Nanobody design against a Bacillaceae excisionase family protein

A helical glutamine, offering hydrogen bonds amid aliphatic and aromatic neighbours, marked the site on the target, an excisionase family DNA binding protein from Bacillaceae. All structures and outcomes here were computed, not measured.

Target: MREQIVRRVIYHEEVLRKAIKNQDFKTAYESQLLIQELQTILNQYKEEINLKEIVNEYYYSTKQVAKKLNKSHATIVRSVQNGKLKGVRVGRDYFFLKKYIDEMASKK

Starting nanobody: EVQLVESGGGLVQAGGSLRLSCAASGSISNFNPMGWYRQAPGKQRVVVASIFSDGGTLYSNSVKGRFTISRDNAKNTVYLQMNSLKPEDTAVYYCWLYQNIFNNYWGQGTQVTVSS

A model of the two together, with the target as the first chain:
């Protein structure tokens, strides 16, 4: 349940960013409202845990994925931009669902 | 780090007008969405208006046509012009700025009271 809420927050961060870029302000507004509602639900689980700590339980950063896949940081960023790797931009970094990265690494 | 300071609240008669201001300082960009939320006593904080990059604006249905949000990028200031005020607009109004899911910022709030 907590992971599902975190995944929805990450999803809507991406939707919001893309909607602003595409001047789809109705979609941006709807995602803004959903992010706030979902964050309120997360705060009910534990008041002192900040969102970044919760996200880090389920997501790797770019640096962690680069290390895990034995590739450069630039290669990971390029792979996200080309659609070859699933990652969501938050601020200046990318976040990758641990389940998907771990499954990818194990299926070689 | 971002600080938001609201001003312009007060007591006004129904049908009157007020203009709220929110000055933003710190690590901000003209691409950060900004907006206003309000919270009436005993109720949840709800969106009033949002302004996005390049002047995209959206309003809750309850304020459409009466309220106007605007942004002065040179002053990093967002305004809410509130016309045709109704008693149901009585609330604490909060300025809001969004950087990303990790960094949301709120002002301390300014009281708006609309008497009948």
């Amino acid at each position: 349940m907590r992971e599902q809420i975190v995944r929805r927050v990450i999803y809507h961060e991406e939707v919001l960013r893309k909607a602003i870029k595409n001047q789809d302000f109705k979609t941006a507004y709807e995602s803004q409202l959903l992010i706030q509602e979902l964050q309120t639900i997360l705060n009910q689980y534990k008041e002192e845990i900040n969102l970044k700590e919760i996200v880090n339980e389920y997501y790797y950063s770019t640096k962690q994925v680069a290390k895990k896949l034995n590739k450069s940081h630039a290669t990971i960023v390029r792979s996200v931009q080309n659609g070859k790797l699933k990652g969501v931009r938050v601020g200046r970094d990318y976040f990758f669902l641990k389940k998907y990265i771990d499954e990818m690494a194990s299926k070689k | 780090e971002v600080q938001l300071v609201e001003s312009g609240g007060g007591l006004v008669q129904a049908g009157g007008s007020l203009r709220l201001s929110c000055a933003a300082s710190g690590s901000i960009s003209n691409f950060n969405p900004m907006g206003w939320y309000r919270q009436a006593p005993g109720k949840q904080r709800v969106v009033v208006a949002s302004i996005f990059s390049d002047g995209g604006t959206l309003y809750s249905n309850s304020v459409k046509g009466r309220f106007t949000i605007s942004r002065d990028n040179a002053k990093n200031t967002v305004y809410l012009q509130m016309n045709s005020l109704k008693p149901e607009d009585t609330a604490v109004y909060y300025c809001w700025l969004y950087q990303n899911i990790f960094n949301n910022y709120w002002g301390q709030g300014t009281q708006v009271t609309v008497s009948s």

Numbering is sequential along each chain, not by an antibody scheme. The glutamine, target Q32, initially formed hydrogen bonds with binder Y37 and S50. Each variant was made from and compared with the best design so far, called the reference.

1. F102W enlarged a CDR3 ring that lay against target L51, K52, V55, V90 and F95. The variant ranked worse. Tryptophan kept those neighbours, but binder N100 lost target V90 and binder I101 lost target I35, suggesting that the extra bulk disturbed the loop.

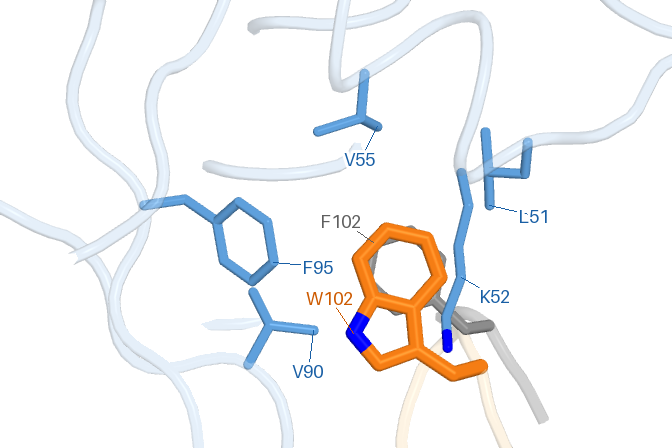
F102W beside target L51, V90 and F95, with the old side chain gray, the new one orange and target residues blue. Dashes in these pictures mark polar contacts in a single prediction; the text goes by what most predictions agree on, which may be fewer bonds.

2. G56L/W96Q/Y98M replaced a CDR2 glycine that grazed target F25, a CDR3 tryptophan against target Q32, and a CDR3 tyrosine that hydrogen-bonded to target E13 and touched L16. Predicted binding was greatly reduced, and no reliable pose emerged. Losing the aromatic side chains may have been responsible, though the edits were not separated.

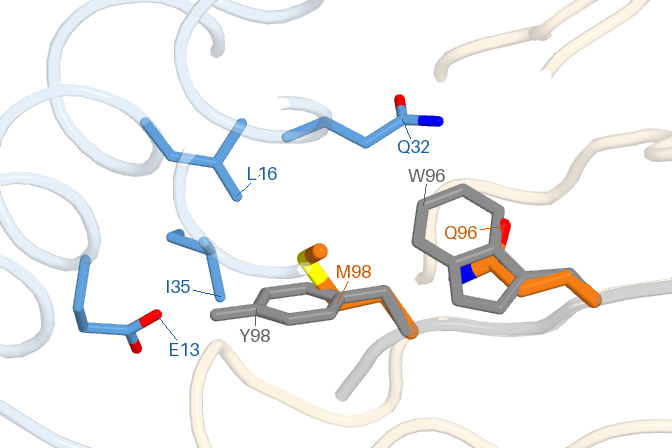
Y98M and W96Q overlaid on the reference pose, near target E13, L16 and Q32.

3. P33F/G56S/N100D/I101V altered all three CDRs. Binder P33 and G56 had only brushed target I20 and F25, respectively, and binder N100 had touched target V90. Binder I101 had contacted target V9, E13, I35, L51 and V90, with a backbone hydrogen bond to Q39. The variant scored above the start and became the reference. In a shifted pose, F33 met target L16 and Q32, S56 grazed target I20, and D100 touched target V88. V101 lay against target V6, V9 and I10, its backbone bonding to E13 and Q39. The new ring plausibly filled space that proline could not, but no single edit could be credited.

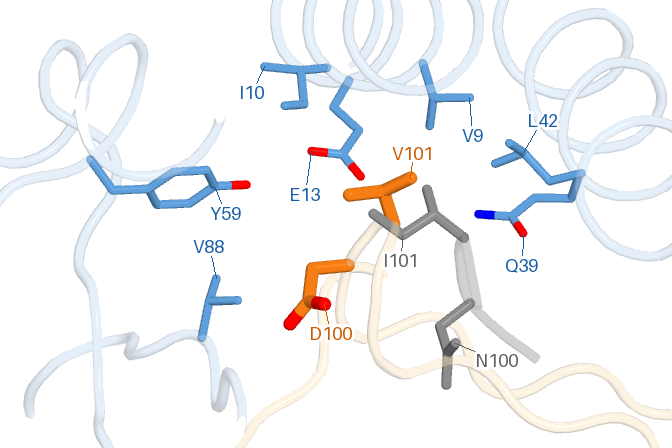
I101V and N100D near target V9, E13, Q39 and V88.

4. N104E put a negative charge on a CDR3 position that scarcely reached target Q39. It was predicted to be severely damaging, and the binder could not be placed with confidence. The slight original contact did not explain this.

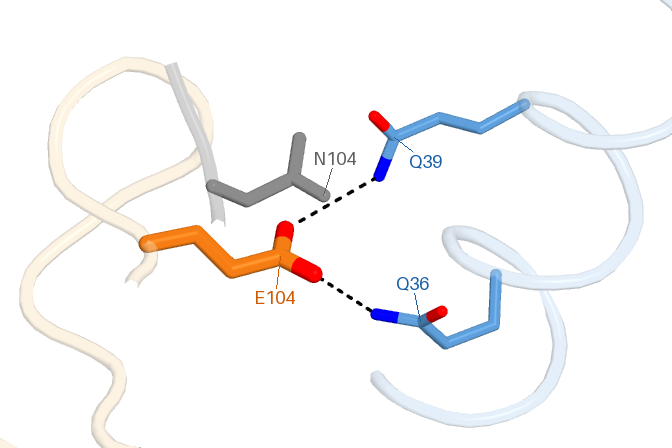
N104E near target Q36 and Q39.

5. L58S shortened a CDR2 leucine nestled among target F25, A28, Y29 and Q32. The variant ranked far worse. Serine hydrogen-bonded to the backbone of target I20 in a shifted pose, while binder Y37, V47 and S50 lost contacts with target Q36, Y29 and Q32, respectively. The nonpolar leucine had probably held this face of the nanobody in register.

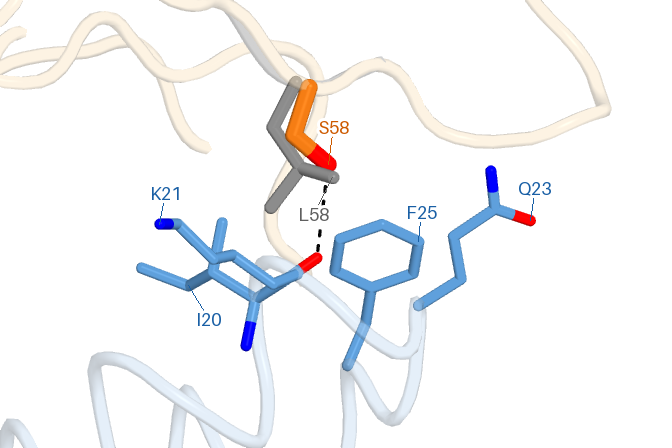
L58S near target I20 and F25, with the old binder overlaid on the new pose.

6. N32L replaced a CDR1 asparagine in marginal contact with target K86. Predicted binding was essentially unchanged, and the reference stayed. Leucine reached target E13, L16 and R17, but losses elsewhere, including the backbone bond from binder V101 to target Q39, may have offset the gain.

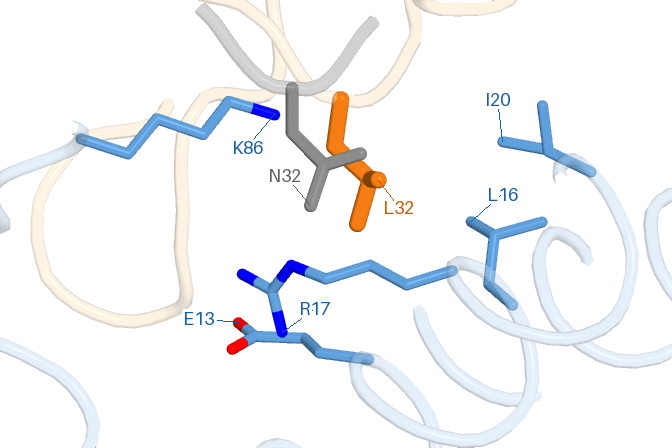
N32L near target E13, L16, R17 and K86.

7. Y98L removed the CDR3 tyrosine that hydrogen-bonded to target E13 and rested against I35 and Q39. It was predicted to impair binding greatly, leaving no dependable pose. Leucine has neither the hydroxyl nor the reach of tyrosine, and either loss could have mattered.

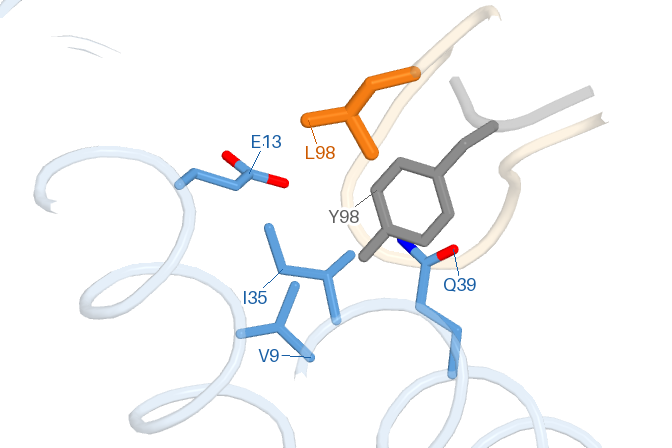
Y98L near target E13, I35 and Q39.

8. F31E exchanged a CDR1 ring that only skimmed target K86 for an acid. The variant scored far below the reference. The pose moved, leaving glutamate just within reach of target I20 and breaking the bond between binder S50 and target Q32. With so little direct contact, the phenylalanine may instead have supported the loop's shape.

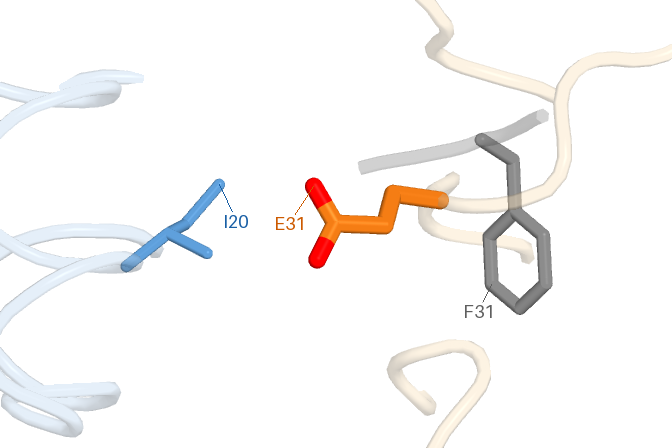
F31E near target I20, with the old binder overlaid on the new pose.

9. F52Y/S53A/D100S changed a CDR2 ring against target L16 and I20, an adjacent serine that brushed target K86, and the CDR3 aspartate on target V88. Predicted binding fell sharply. The pose was too uncertain to show which edit, or combination, was responsible.

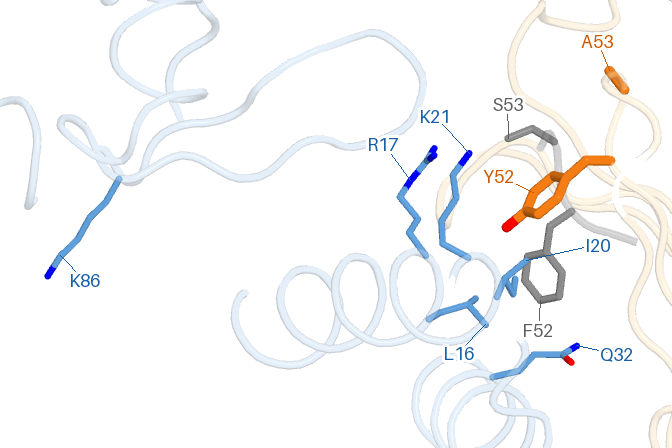
F52Y and S53A near target L16, I20, Q32 and K86.

10. N32L/M34I/F52Y edited the asparagine near target K86, a CDR1 methionine without stable target contact, and the ring against target L16 and I20. The combination was predicted to improve binding and was carried forward. L32 contacted target E13, L16 and R17, while I34 still had no steady partner. Y52 lay against target L16, I20, F25 and A28 and hydrogen-bonded to Q32, as did binder Y37. Tyrosine seemed suited to a nonpolar patch with an amide at its edge. Since N32L alone had been neutral, the gain probably required at least one of the other edits.

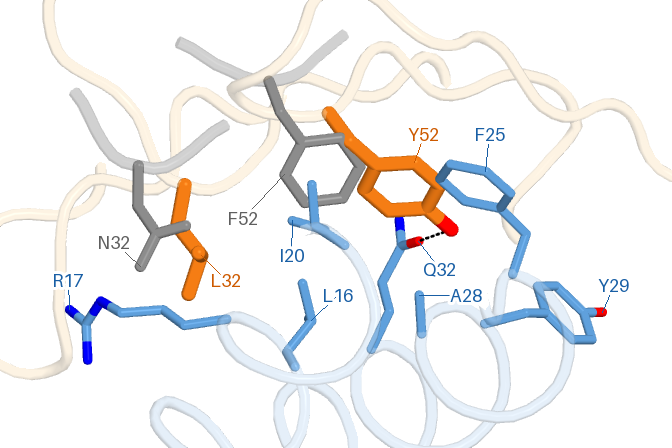
F52Y and N32L near target L16, R17, F25 and Q32.

11. Q99R put a positive charge on a CDR3 position that grazed target R17. The variant ranked better and became the reference. Arginine made the same marginal contact, so the contacts left the gain unexplained.

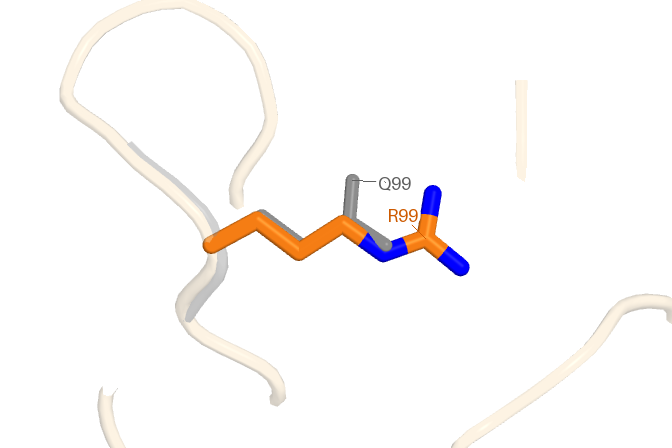
Q99R, with no target residue close enough to be drawn.

12. L32N/F33A/Y52F removed the leucine against target E13, L16 and R17, the ring against target L16, Q32 and I35, and the hydroxyl bonded to target Q32. Predicted binding was much reduced, with no trustworthy pose. Stripping nonpolar cover from target L16 while removing a hydrogen bond was a likely cause, though each edit's share was unknown.

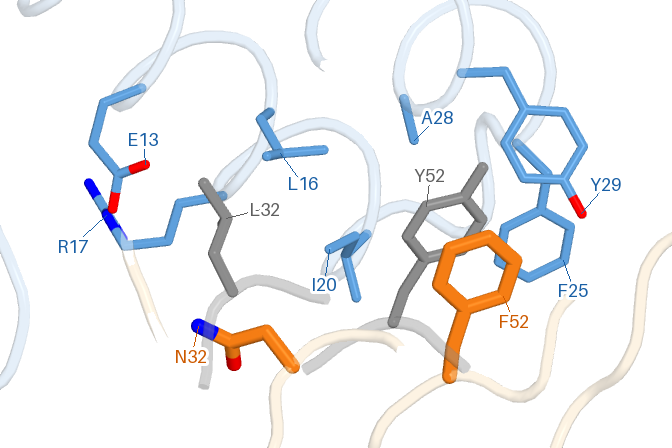
Y52F and L32N near target E13, L16, I20 and F25.

13. F33I/N103W/N104L replaced the same CDR1 ring and two CDR3 asparagines, the first bonded to the backbone of target R89 and the second lightly touching target Q39. The variant ranked far worse and could not be positioned reliably. Both the lost ring and the loss of small polar loop residues could have contributed.

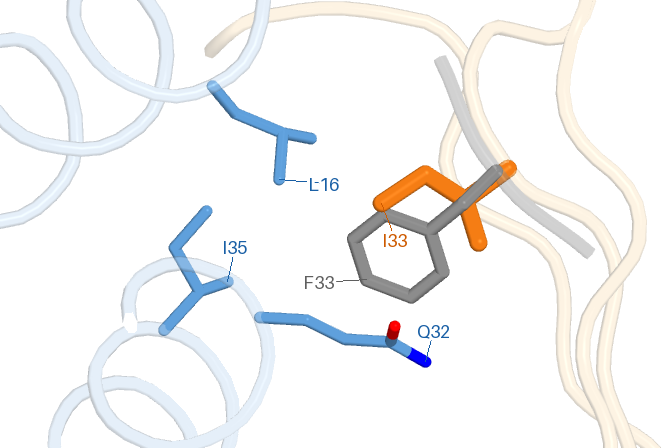
F33I overlaid on the reference pose, near target L16, Q32 and I35.

14. L32Y made the CDR1 leucine against target E13, L16 and R17 aromatic. The variant scored below the reference. Tyrosine kept target E13 and L16 but traded R17 for K86, and binder Y52 lost target F25. The longer side chain apparently fitted less well.

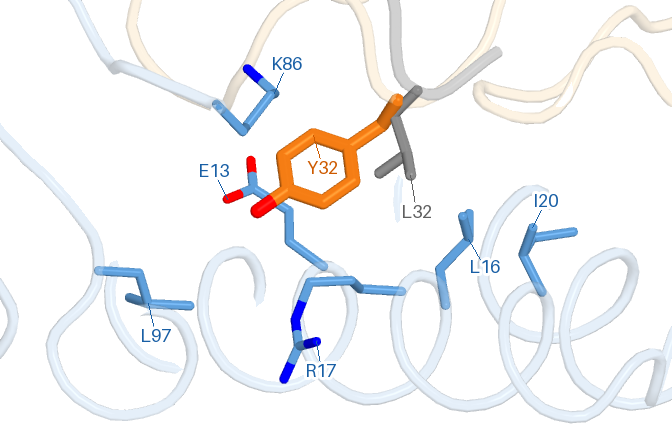
L32Y near target E13, L16, R17 and K86.

15. L32F/S50T/Y98M/N103F changed that leucine along with residues hydrogen-bonded to target Q32, E13 and the R89 backbone, respectively. The set was predicted to be strongly damaging. F32 kept the leucine's partners and T50 kept its bond. M98 touched target E13 without bonding, and F103 lay against target V88 and V90. The missing hydrogen bonds offered a plausible, unisolated explanation, consistent with Y98L.

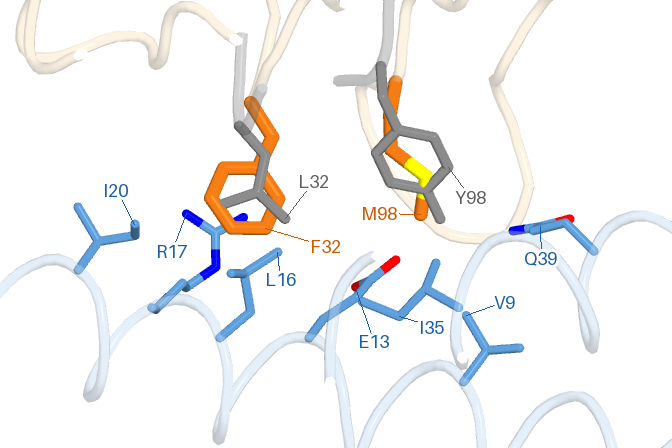
L32F and Y98M near target E13, L16, R17 and I35.

16. Y52P/R99V/V101D replaced the tyrosine bonded to target Q32, the arginine near target R17, and the valine against target V6 and V9. The variant scored far below the reference and gave no credible pose. Proline may have distorted CDR2, and aspartate would probably suit the nonpolar valines poorly, but no edit was tested alone.

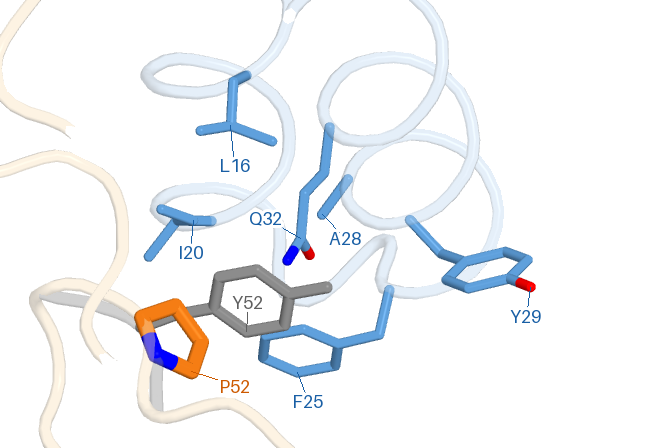
Y52P overlaid on the reference pose, near target L16, I20, F25 and Q32.

Variant 11 was the best overall, carrying N32L/P33F/M34I/F52Y/G56S/Q99R/N100D/I101V. It ranked far better than the start, and its interface was predicted with confidence.

Final nanobody: EVQLVESGGGLVQAGGSLRLSCAASGSISNFLFIGWYRQAPGKQRVVVASIYSDGSTLYSNSVKGRFTISRDNAKNTVYLQMNSLKPEDTAVYYCWLYRDVFNNYWGQGTQVTVSS

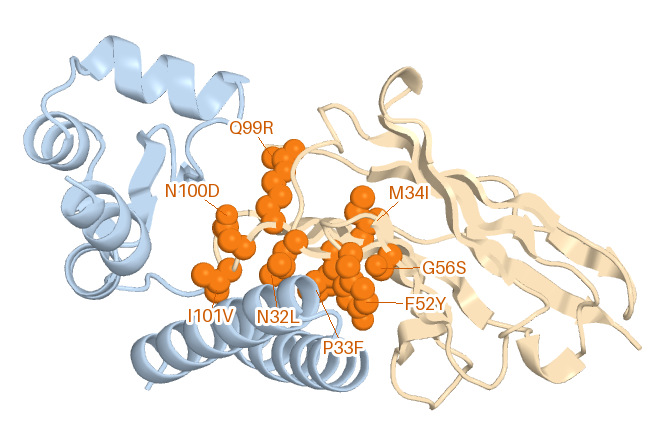
The final complex, with the target pale blue, the binder pale orange and side chains that differ from the start as orange spheres.

The predictions favored nonpolar cover over target L16, I20, F25, Y29 and I35, supplied by binder L32, F33, Y52, L58 and W96, with hydroxyls from binder Y37, S50 and Y52 meeting target Q32. In CDR3 they favored tyrosine at 98 for target E13, nonpolar V101 and F102 for target V6, V9, L51 and V90, and a polar N103 for the target R89 backbone. Arginine was preferred to glutamine at 99 for no evident reason. Single edits supported the choices at binder positions 58, 98, 99 and 102, while the rest depended mainly on combinations and modelled contacts. The predictions argued against serine at 58, leucine at 98, the bulkier tyrosine at 32 or tryptophan at 102, and glutamate at 31 or 104, even though those last positions hardly met the target.